Side-chain swaps in a minibinder against a lipid-transfer protein

The target is putative non-specific lipid-transfer protein 14 from Petrosaviidae.

Target sequence: MSCMKEATHASIDCTTVLSLISGCSNFVEFGDPEPLLGTPCCDGVTNMYKVASDSIENRRSTCNCMMGFITMYNPNATAVARLPGLCGVSLGFTIDPATACDT

Starting binder: NESEELNKEIDELIEELIEATGLRVIIFALRRAKRLAKDSIKMQKLLIKKMKELKKIVKENPNMSDKEILKLFEDFLKEFKKEAEAYEAERALN

The predicted pose of the binder on its target:
């Protein structure tokens, strides 16, 4: 049961991942204002951290979702890269166009 | 001026679409489309037309899943980028 648990959910749904950071829309587009702890933006980033920390598969899926986000929407790359640190979390990968998510 | 009025209408439609879908994540596609249109009254008017069409689709299909809604707006963005690139290429020739 546990090793088959969430087998159909082994990869995280990118709609869910991107929805978590939608409260950061102004920051990721414009580079300001910097988000504060306790805001909808950082609450979403913290939840993304919790999802990514659950397993190596979740980390990879979250990473891939974020790389797809960068490609599709062309946000402010510096802002997106700073977002985990500003919200006090480490995702286990860098949110940056050159990131390889399989490591 | 006309561009400012169009941008205000675009912003109002963005909020209406988020409310109609219940899915804030579509803001990324709509904001990207707004950036693509920022230097052209023609493209701003096209964007408004497309957003009104999207609003109609969303209202006529209230049972779409979040994944289906996101795909609808991603497909819209992909097509709008093609329109914007074509328009910029035409302007560069003149």
């Amino acid at each position: 049961m546990s090793c088959m648990k969430e087998a159909t959910h082994a990869s995280i749904d990118c709609t869910t991942v991107l929805s978590l950071i939608s409260g950061c829309s102004n920051f990721v587009e414009f580079g300001d204002p910097e988000p504060l702890l306790g805001t909808p933006c950082c609450d979403g980033v913290t939840n993304m951290y919790k999802v990514a920390s659950d397993s190596i598969e979740n980390r990879r899926s979250t990473c891939n979702c974020m790389m797809g986000f960068i490609t599709m929407y062309n946000p402010n790359a510096t802002a997106v890269a700073r977002l985990p640190g500003l919200c006090g979390v480490s995702l286990g990968f860098t949110i940056d166009p050159a990131t390889a998510c399989d490591t | 001026n006309e561009s400012e009025e169009l941008n205000k209408e675009i912003d109002e439609l963005i909020e209406e679409l988020i409310e109609a879908t219940g899915l804030r994540v579509i803001i990324f596609a709509l904001r990207r489309a707004k950036r693509l249109a920022k230097d052209s009254i023609k493209m701003q008017k096209l964007l408004i037309k497309k957003m009104k069409e999207l609003k109609k689709i969303v209202k006529e299909n209230p049972n779409m899943s979040d994944k289906e809604i996101l795909k609808l707006f991603e497909d819209f963005l992909k097509e709008f980028k093609k329109e914007a690139e074509a328009y910029e290429a035409e302007r560069a020739l003149n």

All structures and binding effects here are computed estimates, untested by experiment.

1. The first step combines Arg24Ser, Phe28Leu, Glu74Asp and Leu77Val. On the binder's second helix, Arg24 hydrogen-bonds to the target's Ser22 and Ser25, and Phe28 nestles among Ile21, Ser22, Ser25, Phe69 and Tyr73. On its fourth, Glu74 and Leu77 meet the target's Met72 and Tyr73. The set is predicted to destabilize the complex severely, so the starting design remains the incumbent, the best so far. No reliable pose emerges, perhaps because every replacement is smaller.

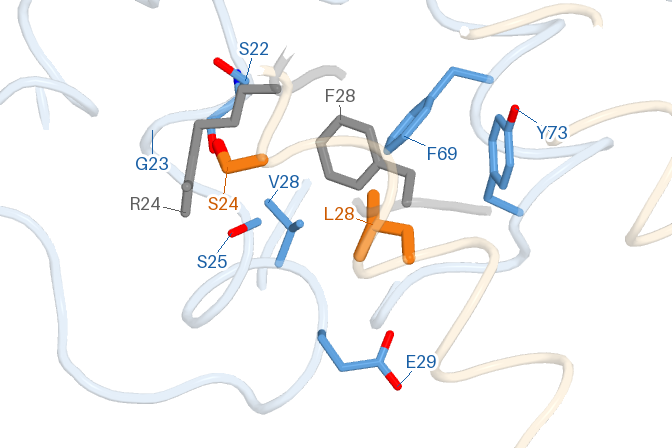
Phe28Leu and Arg24Ser near target Ser22, Ser25, Phe69 and Tyr73, with old side chains gray, new ones orange and target residues blue. Dashes in these pictures mark polar contacts in a single prediction; only those that persist from model to model count as bonds in the text.

2. Arg32Tyr changes a second-helix residue lying against the target's Tyr73 and Asn74. It is predicted to improve binding and enters the incumbent. Tyrosine keeps both partners, and the binder's Ala29 now reaches Tyr73 too. A rigid ring probably suits this uncharged, partly aromatic surface better than a flexible charged chain.

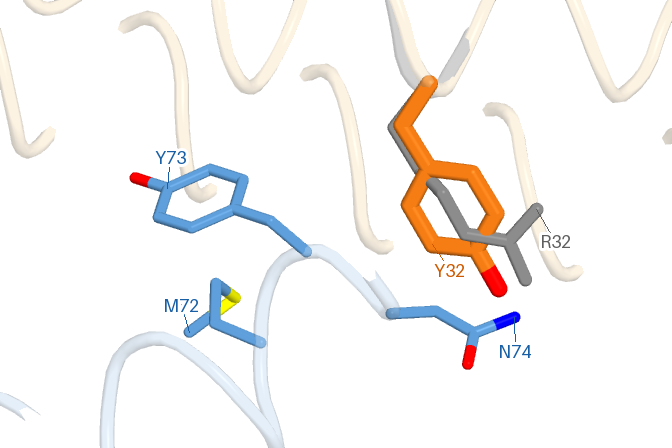
Arg32Tyr beside target Met72, Tyr73 and Asn74.

3. Arg24Thr, Phe28Tyr, Tyr32Phe and Leu70Met alter binder contacts with the target's Ser22, its Phe69 and Tyr73 patch, Asn74 and Thr15, respectively. The variant underperforms badly in silico. Thr24 loses the hydrogen bond to Ser22, while Tyr28 bonds to the backbone of Ile21 but leaves Ser22. A hydroxyl may sit poorly in this largely nonpolar spot, though no swap is isolated.

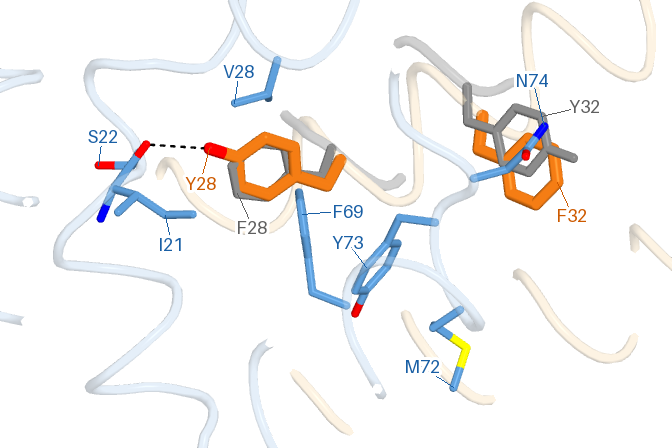
Phe28Tyr and Tyr32Phe among target Ile21, Phe69, Tyr73 and Asn74.

4. Next come Arg31Thr, Tyr32Val, Arg35Gly and Lys67Asn. Both binder arginines form salt bridges with the target's Glu29, Tyr32 lies on Tyr73 and Asn74, and Lys67 grazes Asp13 and Thr15. The combination is computed to be highly unfavorable. The salt bridges vanish, as do Arg35's hydrogen bonds to the target backbone, and Val32 hardly reaches the surface. Stripping both charge and bulk from this region is the likely cost.

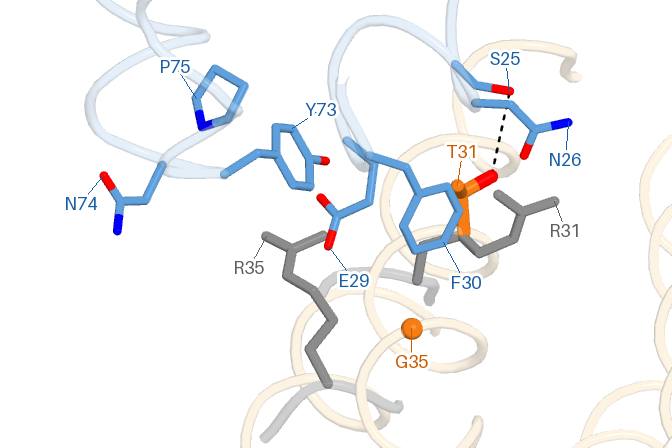
Arg31Thr and Arg35Gly near target Asn26, Glu29, Phe30 and Tyr73.

5. Arg24Gln, Phe28Met, Leu70Phe and Leu77Phe replace binder residues touching the target's Ser22, the patch around Phe69, Thr15 and the Met72 and Tyr73 pair, respectively. Together they are predicted to impair binding greatly. The model cannot place the binder with confidence. Flexible methionine may be a poor substitute for the ring at 28, but the other swaps could contribute.

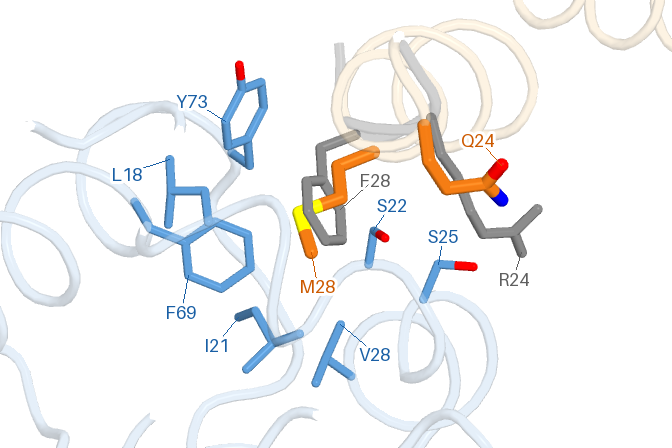
Phe28Met and Arg24Gln near target Ile21, Ser22, Phe69 and Tyr73.

6. This step makes Leu23Asn, Ala29Val, Arg31Thr and Leu77Ile. The binder's loop residue Leu23 brushes the target's Thr15 and Ser19, Ala29 touches Tyr73, Arg31 engages Asn26 and Glu29, and Leu77 rests on Met72 and Tyr73. In silico, the result underperforms by a wide margin. Thr31 touches Glu29 without a salt bridge, and Ile77 loses steady contact with the target. Either loss could matter.

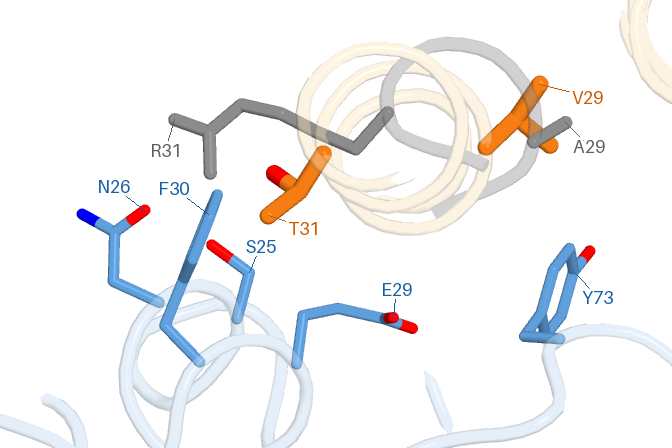
Arg31Thr and Ala29Val near target Asn26, Glu29, Phe30 and Tyr73.

7. Tyr32Asn, Arg35Lys, Leu70Ala and Leu77Asp change three binder residues around the target's Tyr73 and, at 70, one on Thr15. The set is predicted to destabilize the complex. Lys35 keeps the backbone hydrogen bonds to Tyr73 and Asn74 but drops the Glu29 salt bridge, and Asp77 only skims Tyr73. A carboxylate is probably ill-suited to the nonpolar surface that leucine covered.

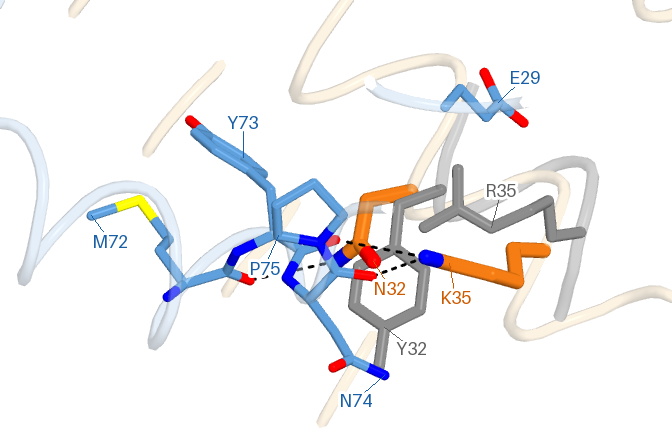
Arg35Lys and Tyr32Asn beside target Glu29, Tyr73 and Asn74.

8. Arg31Leu, Tyr32Lys and Leu70Lys replace binder residues that contact the target's Asn26 and Glu29, Tyr73 and Asn74, and Thr15, respectively. Predicted binding is essentially unchanged, and the incumbent stays. Leu31 spreads over Ser25, Asn26, Glu29 and Phe30, while Lys32 forms a salt bridge with Glu29 and bonds to the backbone of Tyr73 and Asn74. The positive charge seems able to move to a neighboring position.

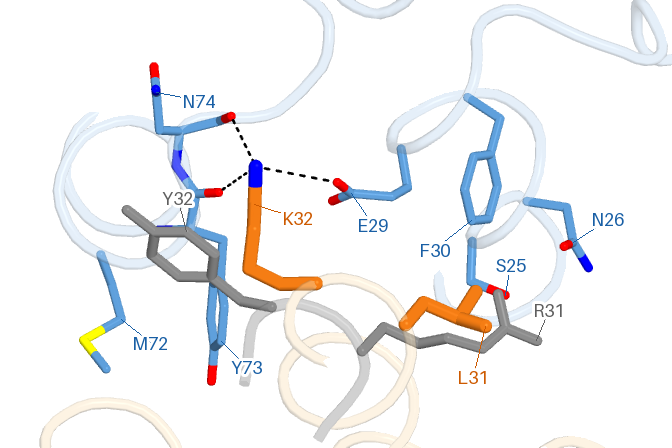
Arg31Leu and Tyr32Lys near target Glu29, Phe30, Tyr73 and Asn74.

9. The swaps are Val25Leu, Ala29Pro, Leu70Ala and Arg91Lys. The binder's Val25 touches the target's Leu18, Ala29 touches Tyr73 and Leu70 touches Thr15, while Arg91 has no lasting partner. The variant is computed to be favorable, and all four are carried forward. Leu25 spans Thr15, Leu18 and Ser19, Pro29 stays on Tyr73, and Ala70 nearly lets go of Thr15. The binder's Lys67 also gains a salt bridge with Asp13. Leucine's longer reach plausibly helps, but the credit belongs to the group.

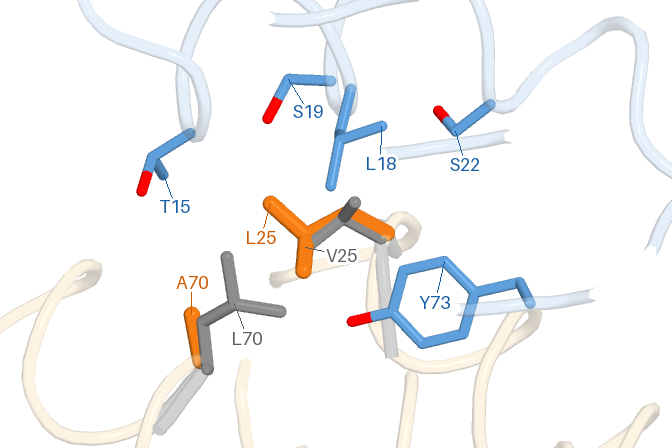
Val25Leu and Leu70Ala near target Thr15, Leu18 and Ser19.

10. Arg24Asn, Ile27Glu, Phe28Leu and Tyr32Val all fall on the binder's second helix, where the old residues cover the target's Ser22, Ser25, Phe69 and Tyr73. A large impairment of binding is predicted, with no dependable pose. Removing both aromatic rings likely leaves too little surface to hold Tyr73.

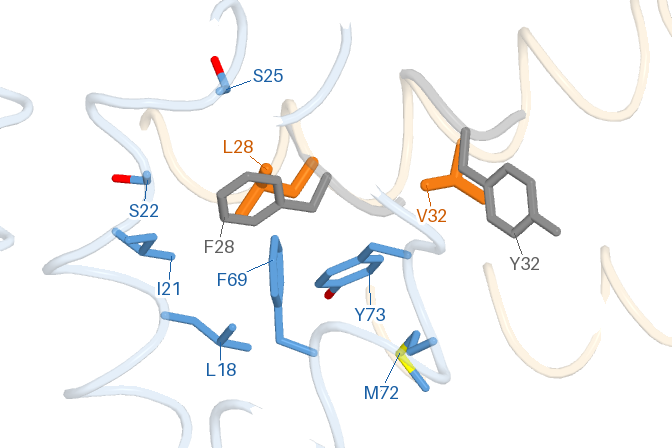
Phe28Leu and Tyr32Val near target Ile21, Phe69 and Tyr73.

11. Leu23Met and Ala70Ser alter light contacts with the target's Ser19 and Thr15, while Arg31Glu reverses a charge paired with its Glu29. The trio is predicted to destabilize the complex sharply, and the binder's placement becomes uncertain. Repulsion between the new glutamate and Glu29 is the most natural explanation.

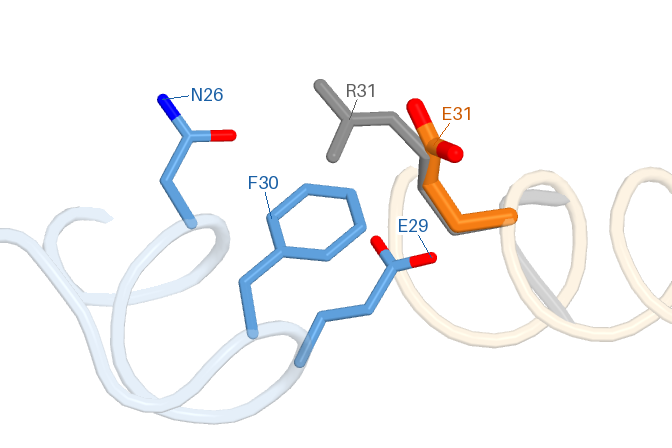
Arg31Glu, laid onto the incumbent's pose, beside target Asn26, Glu29 and Phe30.

12. Leu77Phe alone enlarges a fourth-helix residue that now rests on the target's Tyr73. It underperforms the incumbent in silico. Phe77 reaches Met72 as well, but the binder's Tyr32 shifts from Asn74 toward Glu29 and Pro75, and its Arg35 loses the Glu29 salt bridge. The extra packing apparently fails to pay for that rearrangement.

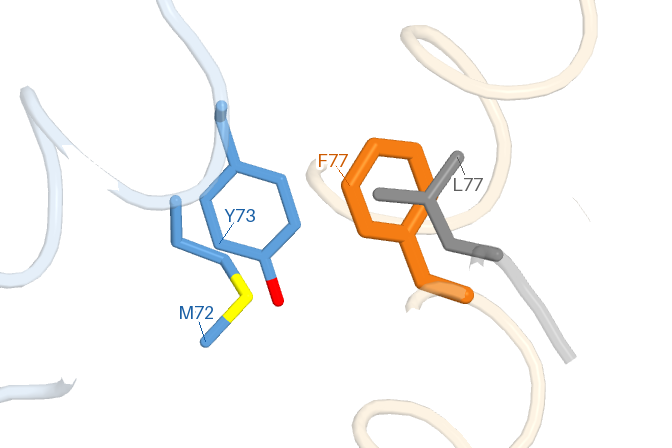
Leu77Phe against target Met72 and Tyr73.

13. Leu77Phe returns with Lys67Phe and Ala84Val. The binder's Leu77 contacts the target's Tyr73, Lys67 pairs with Asp13, and Ala84 has no steady contact. This combination is predicted to stabilize the complex and becomes the incumbent. Phe67 trades the salt bridge for packing on Met4, Lys5 and Glu6 near the target's N-terminus, and the binder's Ala70 meets Met4. Since Leu77Phe alone was unfavorable, the gain depends on one or both added swaps. Phe67 is the likelier source, as Val84 stays clear of the target.

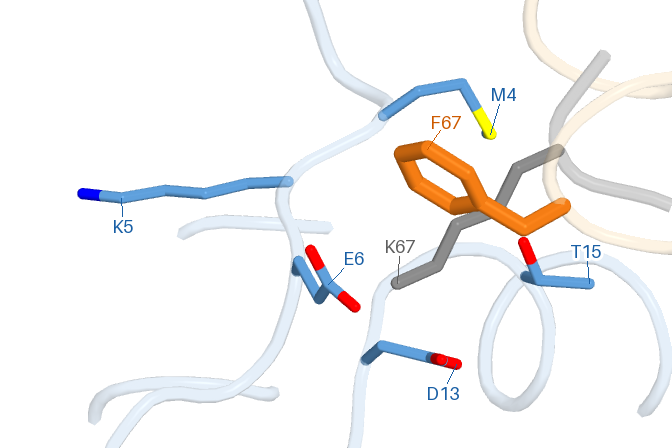
Lys67Phe with target Met4, Lys5, Glu6, Asp13 and Thr15.

14. Pro29Lys, Tyr32Trp and Arg35Asp change binder residues surrounding the target's Tyr73. Pro29 and Tyr32 lie against it, and Arg35 bonds to its backbone and that of Asn74. The computed effect is strongly unfavorable, leaving no trustworthy pose. Aspartate cannot donate arginine's hydrogen bonds and may repel the target's Glu29, while the other two swaps may crowd the site.

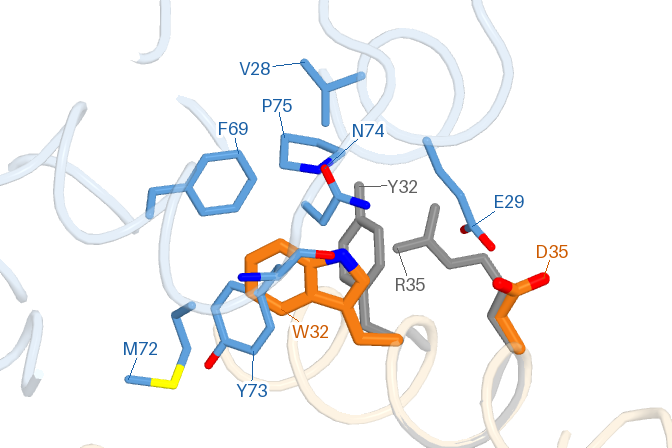
Tyr32Trp and Arg35Asp, laid onto the incumbent's pose, near target Glu29, Tyr73, Asn74 and Pro75.

15. Phe28Met, Phe67Gln and Lys81Glu affect the binder's contacts with the target's Phe69 patch, its N-terminal stretch and, faintly, Met72. Binding is predicted to be heavily impaired, and the model settles on no clear arrangement. Losing rings at two separate sites probably weakens both at once.

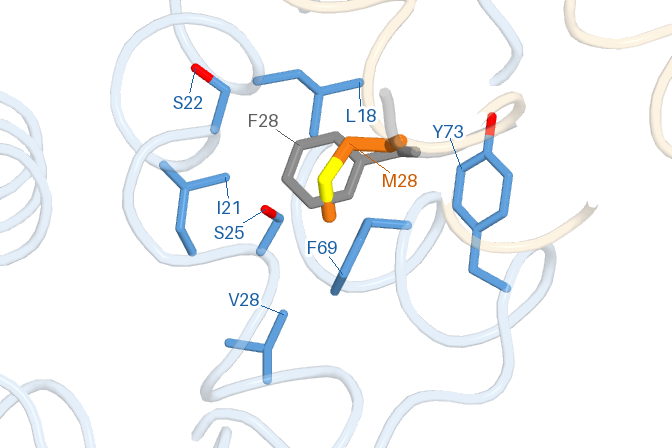
Phe28Met among target Leu18, Ile21, Phe69 and Tyr73.

16. This step tries Tyr32Phe, Phe67Ile and Glu74Phe. The binder's Tyr32 hydrogen-bonds to the backbone of the target's Glu29, Phe67 covers Met4 through Glu6, and Glu74 now bonds to Ser2 and the backbone of Cys3 and Met4. The variant underperforms drastically in silico and yields no credible pose. Phenylalanine side chains cannot make these hydrogen bonds, which may explain the loss along with the smaller residue at 67.

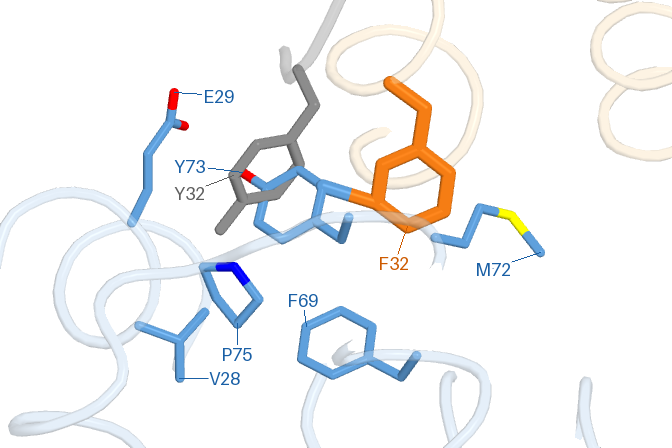
Tyr32Phe near target Glu29, Tyr73 and Pro75.

17. Phe28Val, Asp66Lys and Phe77Tyr replace the binder's ring on the target's Phe69 patch, a glancing contact with Thr15, and the ring on Met72 and Tyr73. They are predicted to destabilize the complex greatly, with no well-defined pose. Valine is probably too short to fill the space left by Phe28.

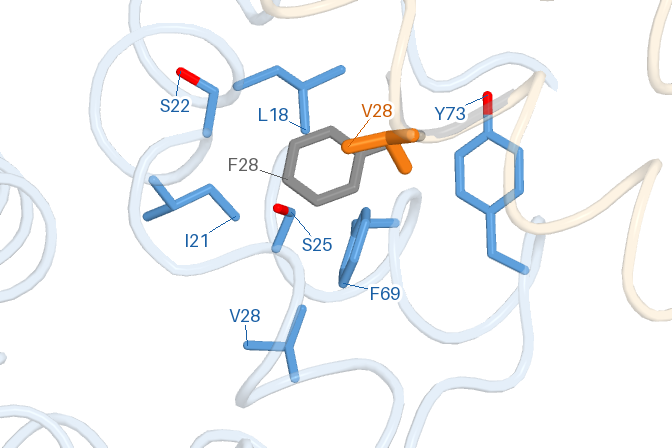
Phe28Val, laid onto the incumbent's pose, among target Leu18, Ile21, Phe69 and Tyr73.

The best design is the incumbent from step 13, carrying Val25Leu, Ala29Pro, Arg32Tyr, Lys67Phe, Leu70Ala, Leu77Phe, Ala84Val and Arg91Lys. It far outperforms the start in silico, and its interface is modeled with confidence.

Final binder: NESEELNKEIDELIEELIEATGLRLIIFPLRYAKRLAKDSIKMQKLLIKKMKELKKIVKENPNMSDFEIAKLFEDFFKEFKKEVEAYEAEKALN

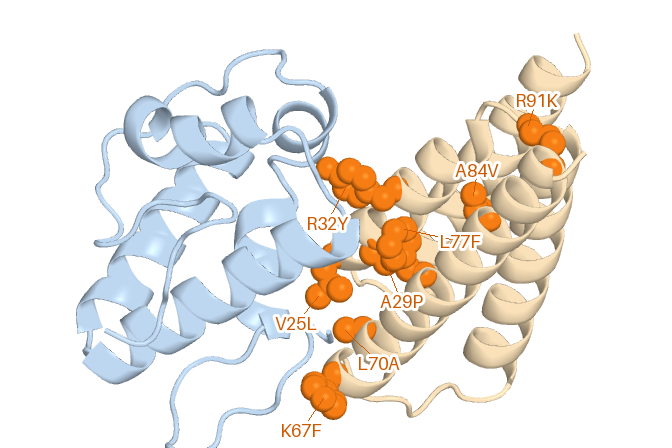
The final complex, with the target pale blue, the binder pale orange and side chains that differ from the start as orange spheres.

The predictions favor a binder with phenylalanine at 28, set among the target's Leu18, Ile21, Phe69 and Tyr73. Every variant that replaced it fared far worse, although it was never swapped alone and changes to the binder's Arg24 always came with it. Around that ring, the preferred binder has leucine at 25 on Leu18, compact proline at 29 on Tyr73, and tyrosine at 32, the only swap shown to be favorable by itself.

At the polar edge, the models favor positive charge near the target's Glu29, supplied by the binder's Arg31, and a hydrogen-bond donor such as Arg35 for the backbone of Tyr73 and Asn74. On the fourth helix, they favor Phe67 and Glu74 against the target's N-terminal stretch. Phe77 on Met72 and Tyr73 is supported only alongside the swaps at 67 and 84.

The predictions argue against acidic residues at binder positions 31, 35 and 77, against shrinking several interface side chains together, and against assuming that added packing helps when it displaces a neighbor's salt bridge.